The target was an Arcticibacter protein containing the C-terminal domain of the DNA mimic DMP19. The site on it was a mostly helical, acidic surface with exposed aromatic side chains and a short stretch of asparagines and glycines.

Target sequence: MGSAPVFAQSIDAVISSEMSDFKNRTIHSNLTTKVIDATPDQELVQVVKDNLLSKMKKSMKNEDQVFSMLSEPRQAIYTIWQVEAEVNNGGFKQLFSSPALKFAVHAQKSFNSIRAPRFAKLLAEVVEKEENGQISDQFTSFDEAFFALYDQEDLQKLKIAYIRHNKNEFIDN

Starting nanobody: EVQLVESGGGVVQPGGSLRLSCVASRIIVSLKAMAWYRQTPGNQRDWLATIIINGGTYYADSVKGRFTVSRDNAKNTVYLQMNSLRPEDTALYYCRDLNLGYWGQGTLVTVSS

Co-folded model of the target and the binder:
Amino acid sequence: MGSAPVFAQSIDAVISSEMSDFKNRTIHSNLTTKVIDATPDQELVQVVKDNLLSKMKKSMKNEDQVFSMLSEPRQAIYTIWQVEAEVNNGGFKQLFSSPALKFAVHAQKSFNSIRAPRFAKLLAEVVEKEENGQISDQFTSFDEAFFALYDQEDLQKLKIAYIRHNKNEFIDN
Amino acid sequence: EVQLVESGGGVVQPGGSLRLSCVASRIIVSLKAMAWYRQTPGNQRDWLATIIINGGTYYADSVKGRFTVSRDNAKNTVYLQMNSLRPEDTALYYCRDLNLGYWGQGTLVTVSS
Repeated sequence: MGSAPVFAQSIDAVISSEMSDFKNRTIHSNLTTKVIDATPDQELVQVVKDNLLSKMKKSMKNEDQVFSMLSEPRQAIYTIWQVEAEVNNGGFKQLFSSPALKFAVHAQKSFNSIRAPRFAKLLAEVVEKEENGQISDQFTSFDEAFFALYDQEDLQKLKIAYIRHNKNEFIDN
Repeated sequence: EVQLVESGGGVVQPGGSLRLSCVASRIIVSLKAMAWYRQTPGNQRDWLATIIINGGTYYADSVKGRFTVSRDNAKNTVYLQMNSLRPEDTALYYCRDLNLGYWGQGTLVTVSS
């Protein structure tokens, strides 16, 4: 049995192993109910993200065309992913300066769909301020509010529950 | 499974300092937004600080100017430097991966004279 504690190993060895596992993970470009059912909760959102990204890469069509062909539940997961990716990387300032801005308009509906109404309300407020040209000195306040919400609405758990409940909307064929 | 391990708690007099550490076993903290929370008995957890992927940091009003969150990529560790500690900072302190939602068991900080 591998009983040695992780903290007795080199941190560099742990990091290298985790990076290799991530890089070599299976990408399910044709996602099935069997794969979803067999996927542990902690991996499920990544499996869905990988599937969505494969659709974007496979097509030489623009992102908007591929997005419009997705089921509504897939659109919700993709939208939340784009918002979270930008805000967790560089805050709302980065979101509004990036190509992902176009997904912010849909974000309120998407967060509500996964039962994250406090995130939905925050996104509606920040988008309104941006559209009215009123946000420039308020980015940090909105970022703080966003990060404070994770304890109240666990987005990872909510996404997992949403995917499992809508499983047939996340498969190919 | 992912395990988050907090350490560095202890007993300190008012005005003192402590540095808390959070080591993650199965994620690379430089690729994630990481946060610190605290909890007193009978209350919900309170958000304190977040460090995001680009290195930006955010703080709750109750700790601004006293607490600093930082990251050491070589050690896969997130820190919370706590200065000018007050009795009301007495709590269990937790770190969290915001995207995956994992919590550690916490490290106790007691501020008393």

All structures and outcomes here were computed by a model, and none was measured. Numbering is sequential along each chain, not an antibody scheme. Residues belong to the nanobody unless marked as the target's.

## Round 1: positions 52, 98 and 100

Changing I to D at position 52, L to Y at 98 and L to I at 100 gave a design that ranked far lower than the start. I52 in CDR2 had rested against target N88, G90 and F147, and L98 in CDR3 against target F147 and Y150, while L100 only grazed target Q156. The variant could not be placed reliably. A carboxylate may suit that aromatic patch poorly, though the bulkier tyrosine could also have interfered.

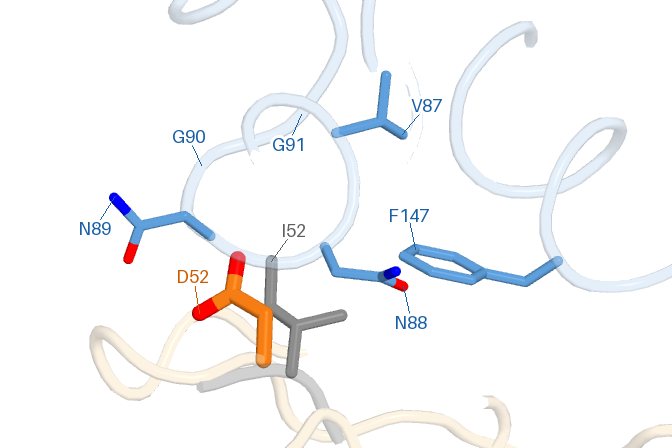
I to D at position 52, with the old side chain gray, the new one orange, and target residues including N88, G90 and F147 blue. The close-ups each come from a single predicted structure, whose polar contacts are dashed; the text follows the consensus of the predictions, so the two can differ.

## Round 2: positions 26, 52 and 99

R to T at position 26, I to E at 52 and N to S at 99 together scored far below the start. R26 in CDR1 had made a backbone hydrogen bond to target E18, and N99 in CDR3 had bonded to target E84. No dependable binding mode emerged. An acid at 52 was again a suspect, but it was never tested alone.

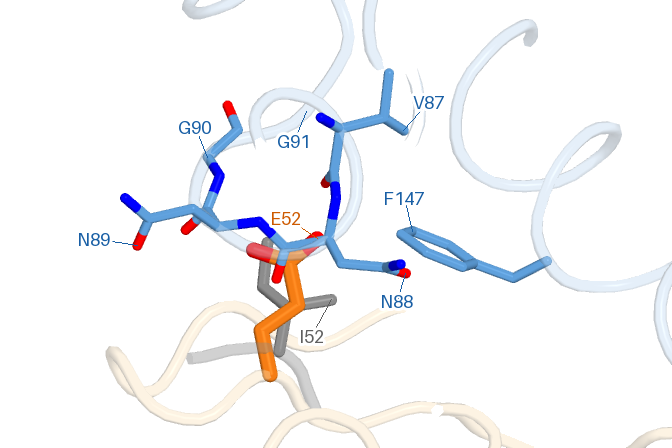
I to E at position 52, overlaid on the earlier pose near target N88, G90 and F147.

## Round 3: position 53

On its own, I to Y at position 53 was predicted to impair binding severely. This CDR2 isoleucine had lain against target N88 and N89, pairing its backbone with that of N88. With tyrosine the docking became uncertain, perhaps because the ring was too large for such a close approach.

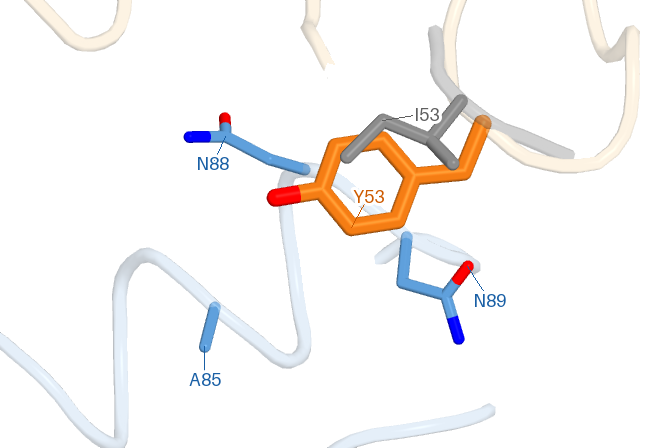
I to Y at position 53, beside target A85, N88 and N89.

## Round 4: positions 52, 98 and 99

With I to L at position 52, L to P at 98 and N to S at 99, the design ranked lower, and the start remained the current lead. The changes affected two contacts with target F147 and the bond to target E84. Proline may have distorted CDR3, but the complex was too uncertain to show a cause.

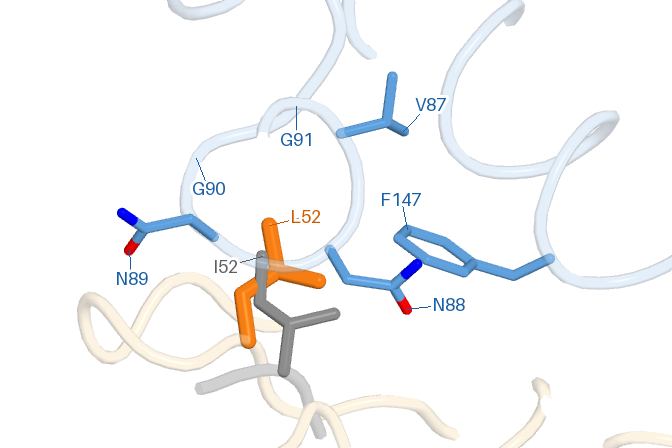
I to L at position 52, near target N88, G90 and F147.

## Round 5: position 28

I to P at position 28 was predicted to improve binding, and this variant became the current lead. The CDR1 isoleucine had touched target I15 and M19, whereas proline kept only M19. The contacts therefore did not explain the gain. Proline restricts the backbone and may have steadied the loop.

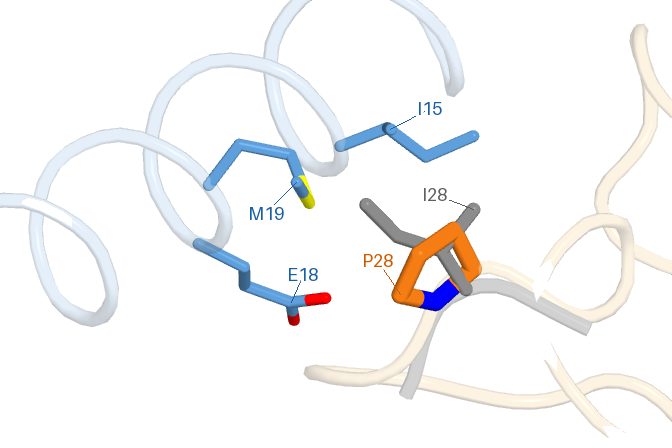
I to P at position 28, with target I15, E18 and M19.

## Round 6: positions 28, 53 and 58

The combination of P to R at position 28, I to L at 53 and Y to V at 58 scored far below the current lead. Y58 in CDR2 had spanned target T140, D143, E144 and F147 and hydrogen-bonded to D143. Valine has neither that reach nor a hydroxyl. With no reliable pose, however, losing the proline or reshaping position 53 were also plausible causes.

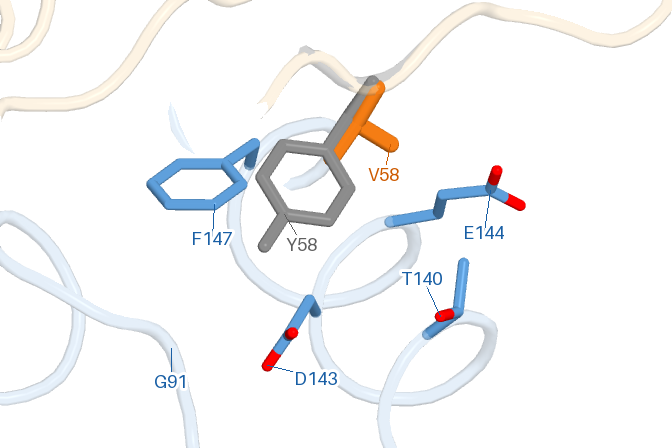
Y to V at position 58, superimposed on the earlier pose by target T140, D143, E144 and F147.

## Round 7: positions 29, 52 and 100

V to I at position 29, I to A at 52 and L to G at 100 ranked higher as a set, and all were carried forward. Position 29 in CDR1 had no consistent target contact before or after. I52 had pressed on target N88, N89, G90 and F147, but alanine only brushed the two asparagines. G100, like the leucine, skimmed target Q156.

Elsewhere, N99 regained its hydrogen bond to target E84, while Y58 lost its bond to target D143 and its contact with target T140. Smaller side chains may have let the loops settle, though no single change could be credited.

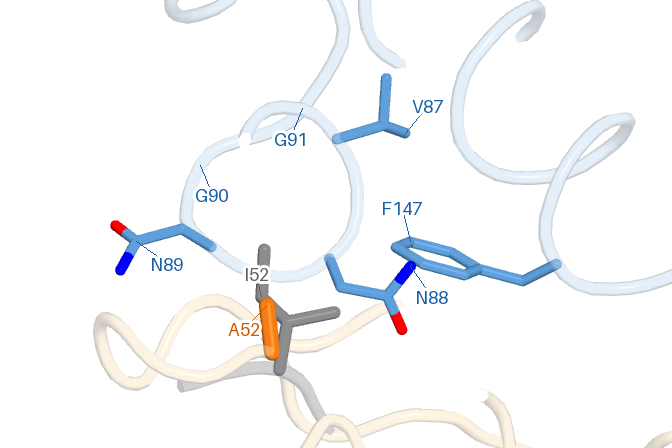
I to A at position 52, facing target N88, N89, G90 and F147.

## Round 8: position 53

I to T at position 53 scored below the current lead. Threonine kept the backbone pairing with target N88 and the contact with target N89, but no longer packed against N88. New hydrogen bonds, from Y37 to the backbone of target F147 and from the N54 backbone to target N89, apparently did not make up for the lost nonpolar contact.

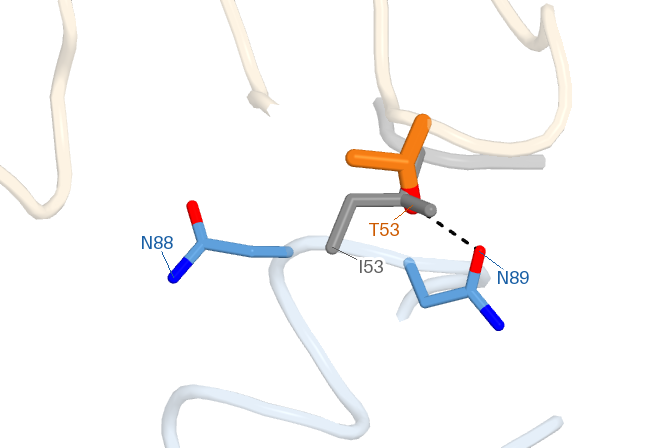
I to T at position 53, next to target N88 and N89.

## Round 9: positions 32, 53 and 96

Together, K to T at position 32, I to T at 53 and R to G at 96 were predicted to be advantageous, and all joined the current lead. Neither residue at 32 in CDR1 held on to the target. In CDR3, glycine gave up the arginine's salt bridge to target D154 and its contacts with target Y150. T53 added a hydrogen bond to the backbone of target N88.

R26 gained a salt bridge to target E18, and framework residues Y37 and R45 bonded to the target backbone at F147 and D151, respectively. Y58 lost target E144, and N99 lost its bond to target E84. Since T53 alone had ranked lower, the benefit probably depended on one or both of the other changes, perhaps through a reseating of the nanobody.

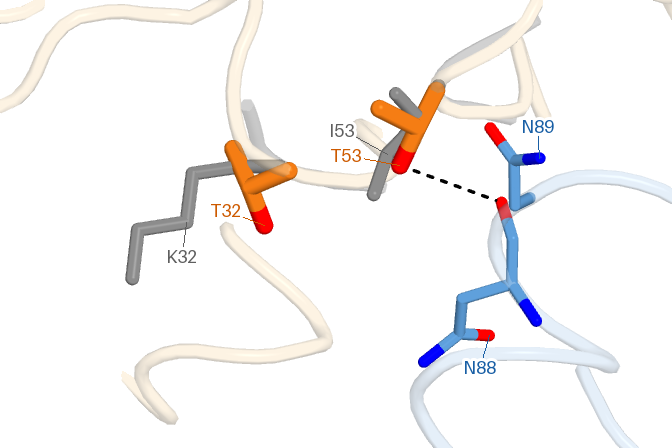
I to T at position 53 and K to T at 32, with target N88 and N89.

## Round 10: positions 54, 101 and 102

N to Y at position 54, G to Q at 101 and Y to F at 102 were predicted to be highly damaging as a group. N54 in CDR2 had been hydrogen-bonded to target N89. In CDR3, G101 had grazed target Q156 and Y102 had bonded to the backbone of target Q42. The variant found no convincing placement, possibly because it lacked the amide at 54 or the hydroxyl at 102.

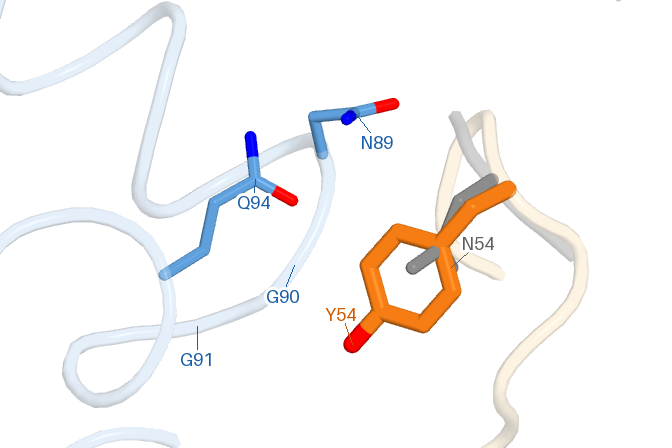
N to Y at position 54, laid over the earlier pose near target N89, G90, G91 and Q94.

## Round 11: position 98

The single change of L to I at position 98 ranked far lower. Leucine had contacted both target F147 and Y150, while isoleucine reached only Y150. Hydrogen bonds from R45 and Y94 to target D151 also disappeared, as did one from the N54 backbone to target N89. These side chains are isomers, so shape probably mattered: branching nearer the backbone seemed to fit the aromatic pair less well.

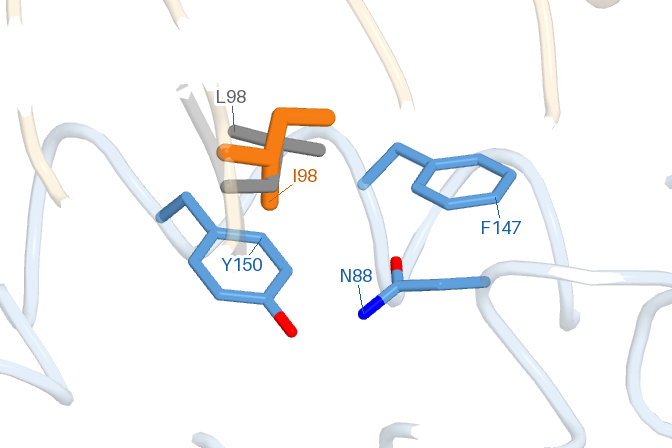
L to I at position 98, alongside target N88, F147 and Y150.

## Round 12: positions 26, 50 and 53

A variant with R to L at position 26, T to I at 50 and T to L at 53 scored far below the current lead. Leucine could replace neither the R26 salt bridge to target E18 nor the T53 hydroxyl near target N88. Isoleucine added bulk in CDR2 where T50 met target F147. No trustworthy pose was available to separate these effects.

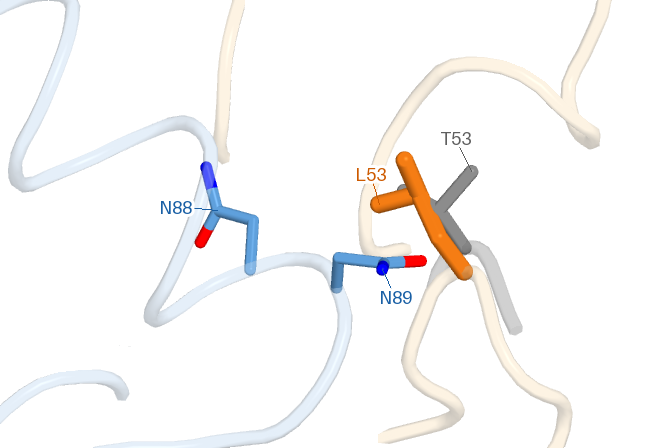
T to L at position 53, by target N88 and N89.

## Round 13: positions 26, 50 and 98

Changing R to K at position 26, T to F at 50 and L to M at 98 was predicted to impair binding greatly. Lysine preserved the charge that had paired with target E18, but the other changes altered two neighbors of target F147. Crowding around that ring was a possible cause, although the binding geometry was unresolved.

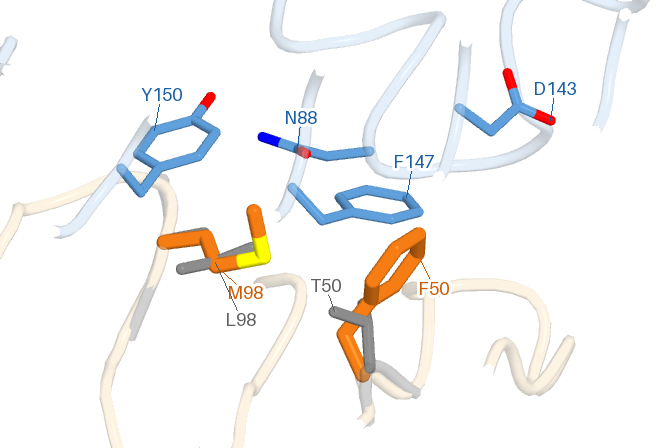
L to M at position 98 and T to F at 50, overlaid on the earlier pose with target F147 and Y150.

## Round 14: positions 52, 100 and 101

The design carrying A to V at position 52, G to T at 100 and G to S at 101 ranked far lower. Valine restored packing against target N88, N89 and F147, and S101 bonded to target D154. However, position 100 lost its backbone hydrogen bond to target Q156, and R45 and T53 each lost a bond to the target backbone. The added bulk may have shifted the loops out of a better arrangement.

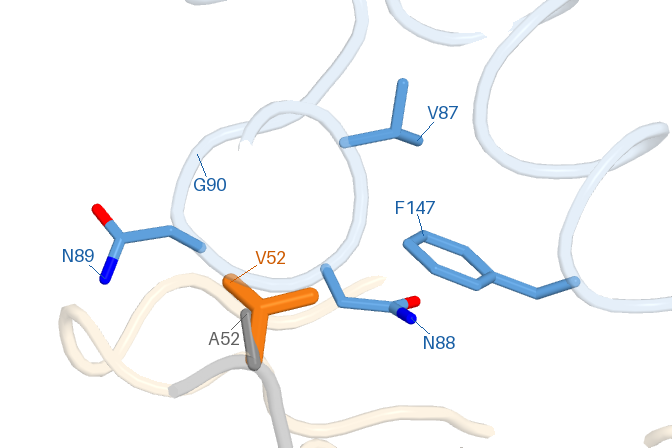
A to V at position 52, among target N88, N89 and F147.

## Round 15: positions 26, 58 and 100

R to K at position 26, Y to Q at 58 and G to H at 100 were jointly predicted to be very damaging. K26 still touched target E18, but without the salt bridge, and H100 lost the backbone bond to target Q156. Q58 kept target F147 but left D143, bonding instead to the target backbone at V87, N88 and G91. Those bonds and a new salt bridge from R45 to target D151 apparently could not offset the losses, which included framework packing by Y37 and W47.

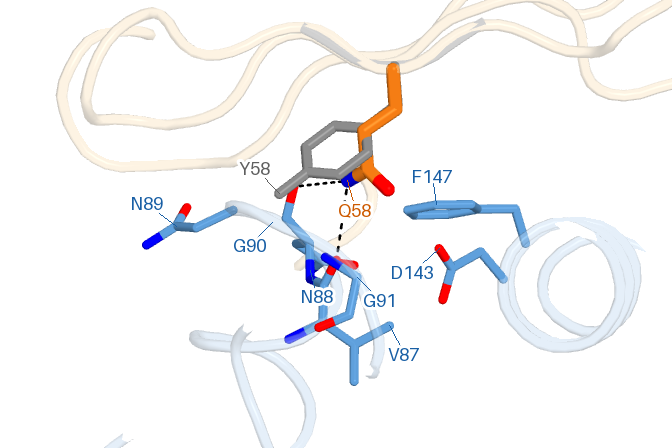
Y to Q at position 58, with the old binder laid onto the new pose near target V87, N88, G91, D143 and F147.

## Round 16: positions 26, 99 and 101

With R to K at position 26, N to E at 99 and G to V at 101, the variant scored far below the current lead. R26 had paired with target E18, N99 had hydrogen-bonded to target N88, and G101 had sat near target Q156. The new complex was poorly defined. Glutamate may have been repelled by the acidic surface, though the other changes could have contributed.

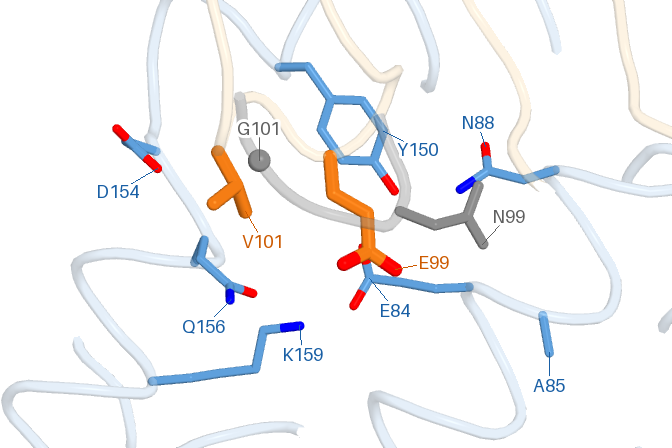
N to E at position 99 and G to V at 101, placed on the earlier pose by target E84, N88, D154 and Q156.

## The resulting design

The round 9 design was the best overall and ranked far higher than the start. It carried P28, I29, T32, A52, T53, G96 and G100, and its interface was predicted with confidence.

Final sequence: EVQLVESGGGVVQPGGSLRLSCVASRIPISLTAMAWYRQTPGNQRDWLATIATNGGTYYADSVKGRFTVSRDNAKNTVYLQMNSLRPEDTALYYCGDLNGGYWGQGTLVTVSS

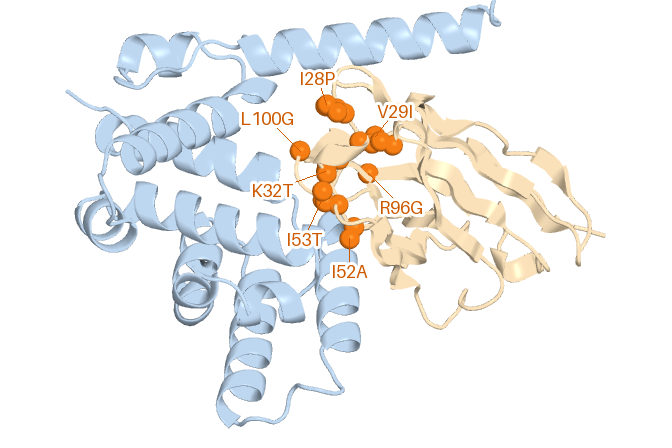
The final complex, with the target pale blue, the nanobody pale orange, and side chains that differ from the start as orange spheres.

The predictions favored a closely fitted core of W47, T50, Y58 and L98 around target F147, with leucine at 98 the clearest requirement. Around it, they favored T53 and N54 pairing with the backbone of target N88 and N89, arginine at 26 opposite target E18, and framework contacts with target D151. Proline at 28 helped on its own. Small residues at 52, 96 and 100 were favored within combinations, and threonine at 53 ranked higher only alongside other changes.

The clearest things to avoid were isoleucine at 98 and tyrosine at 53. Less directly, the predictions argued against acids at 52 or 99 and extra bulk at 50 or 101. Overall, they favored compact loops that preserved the backbone hydrogen bonds over larger side chains that merely added contacts.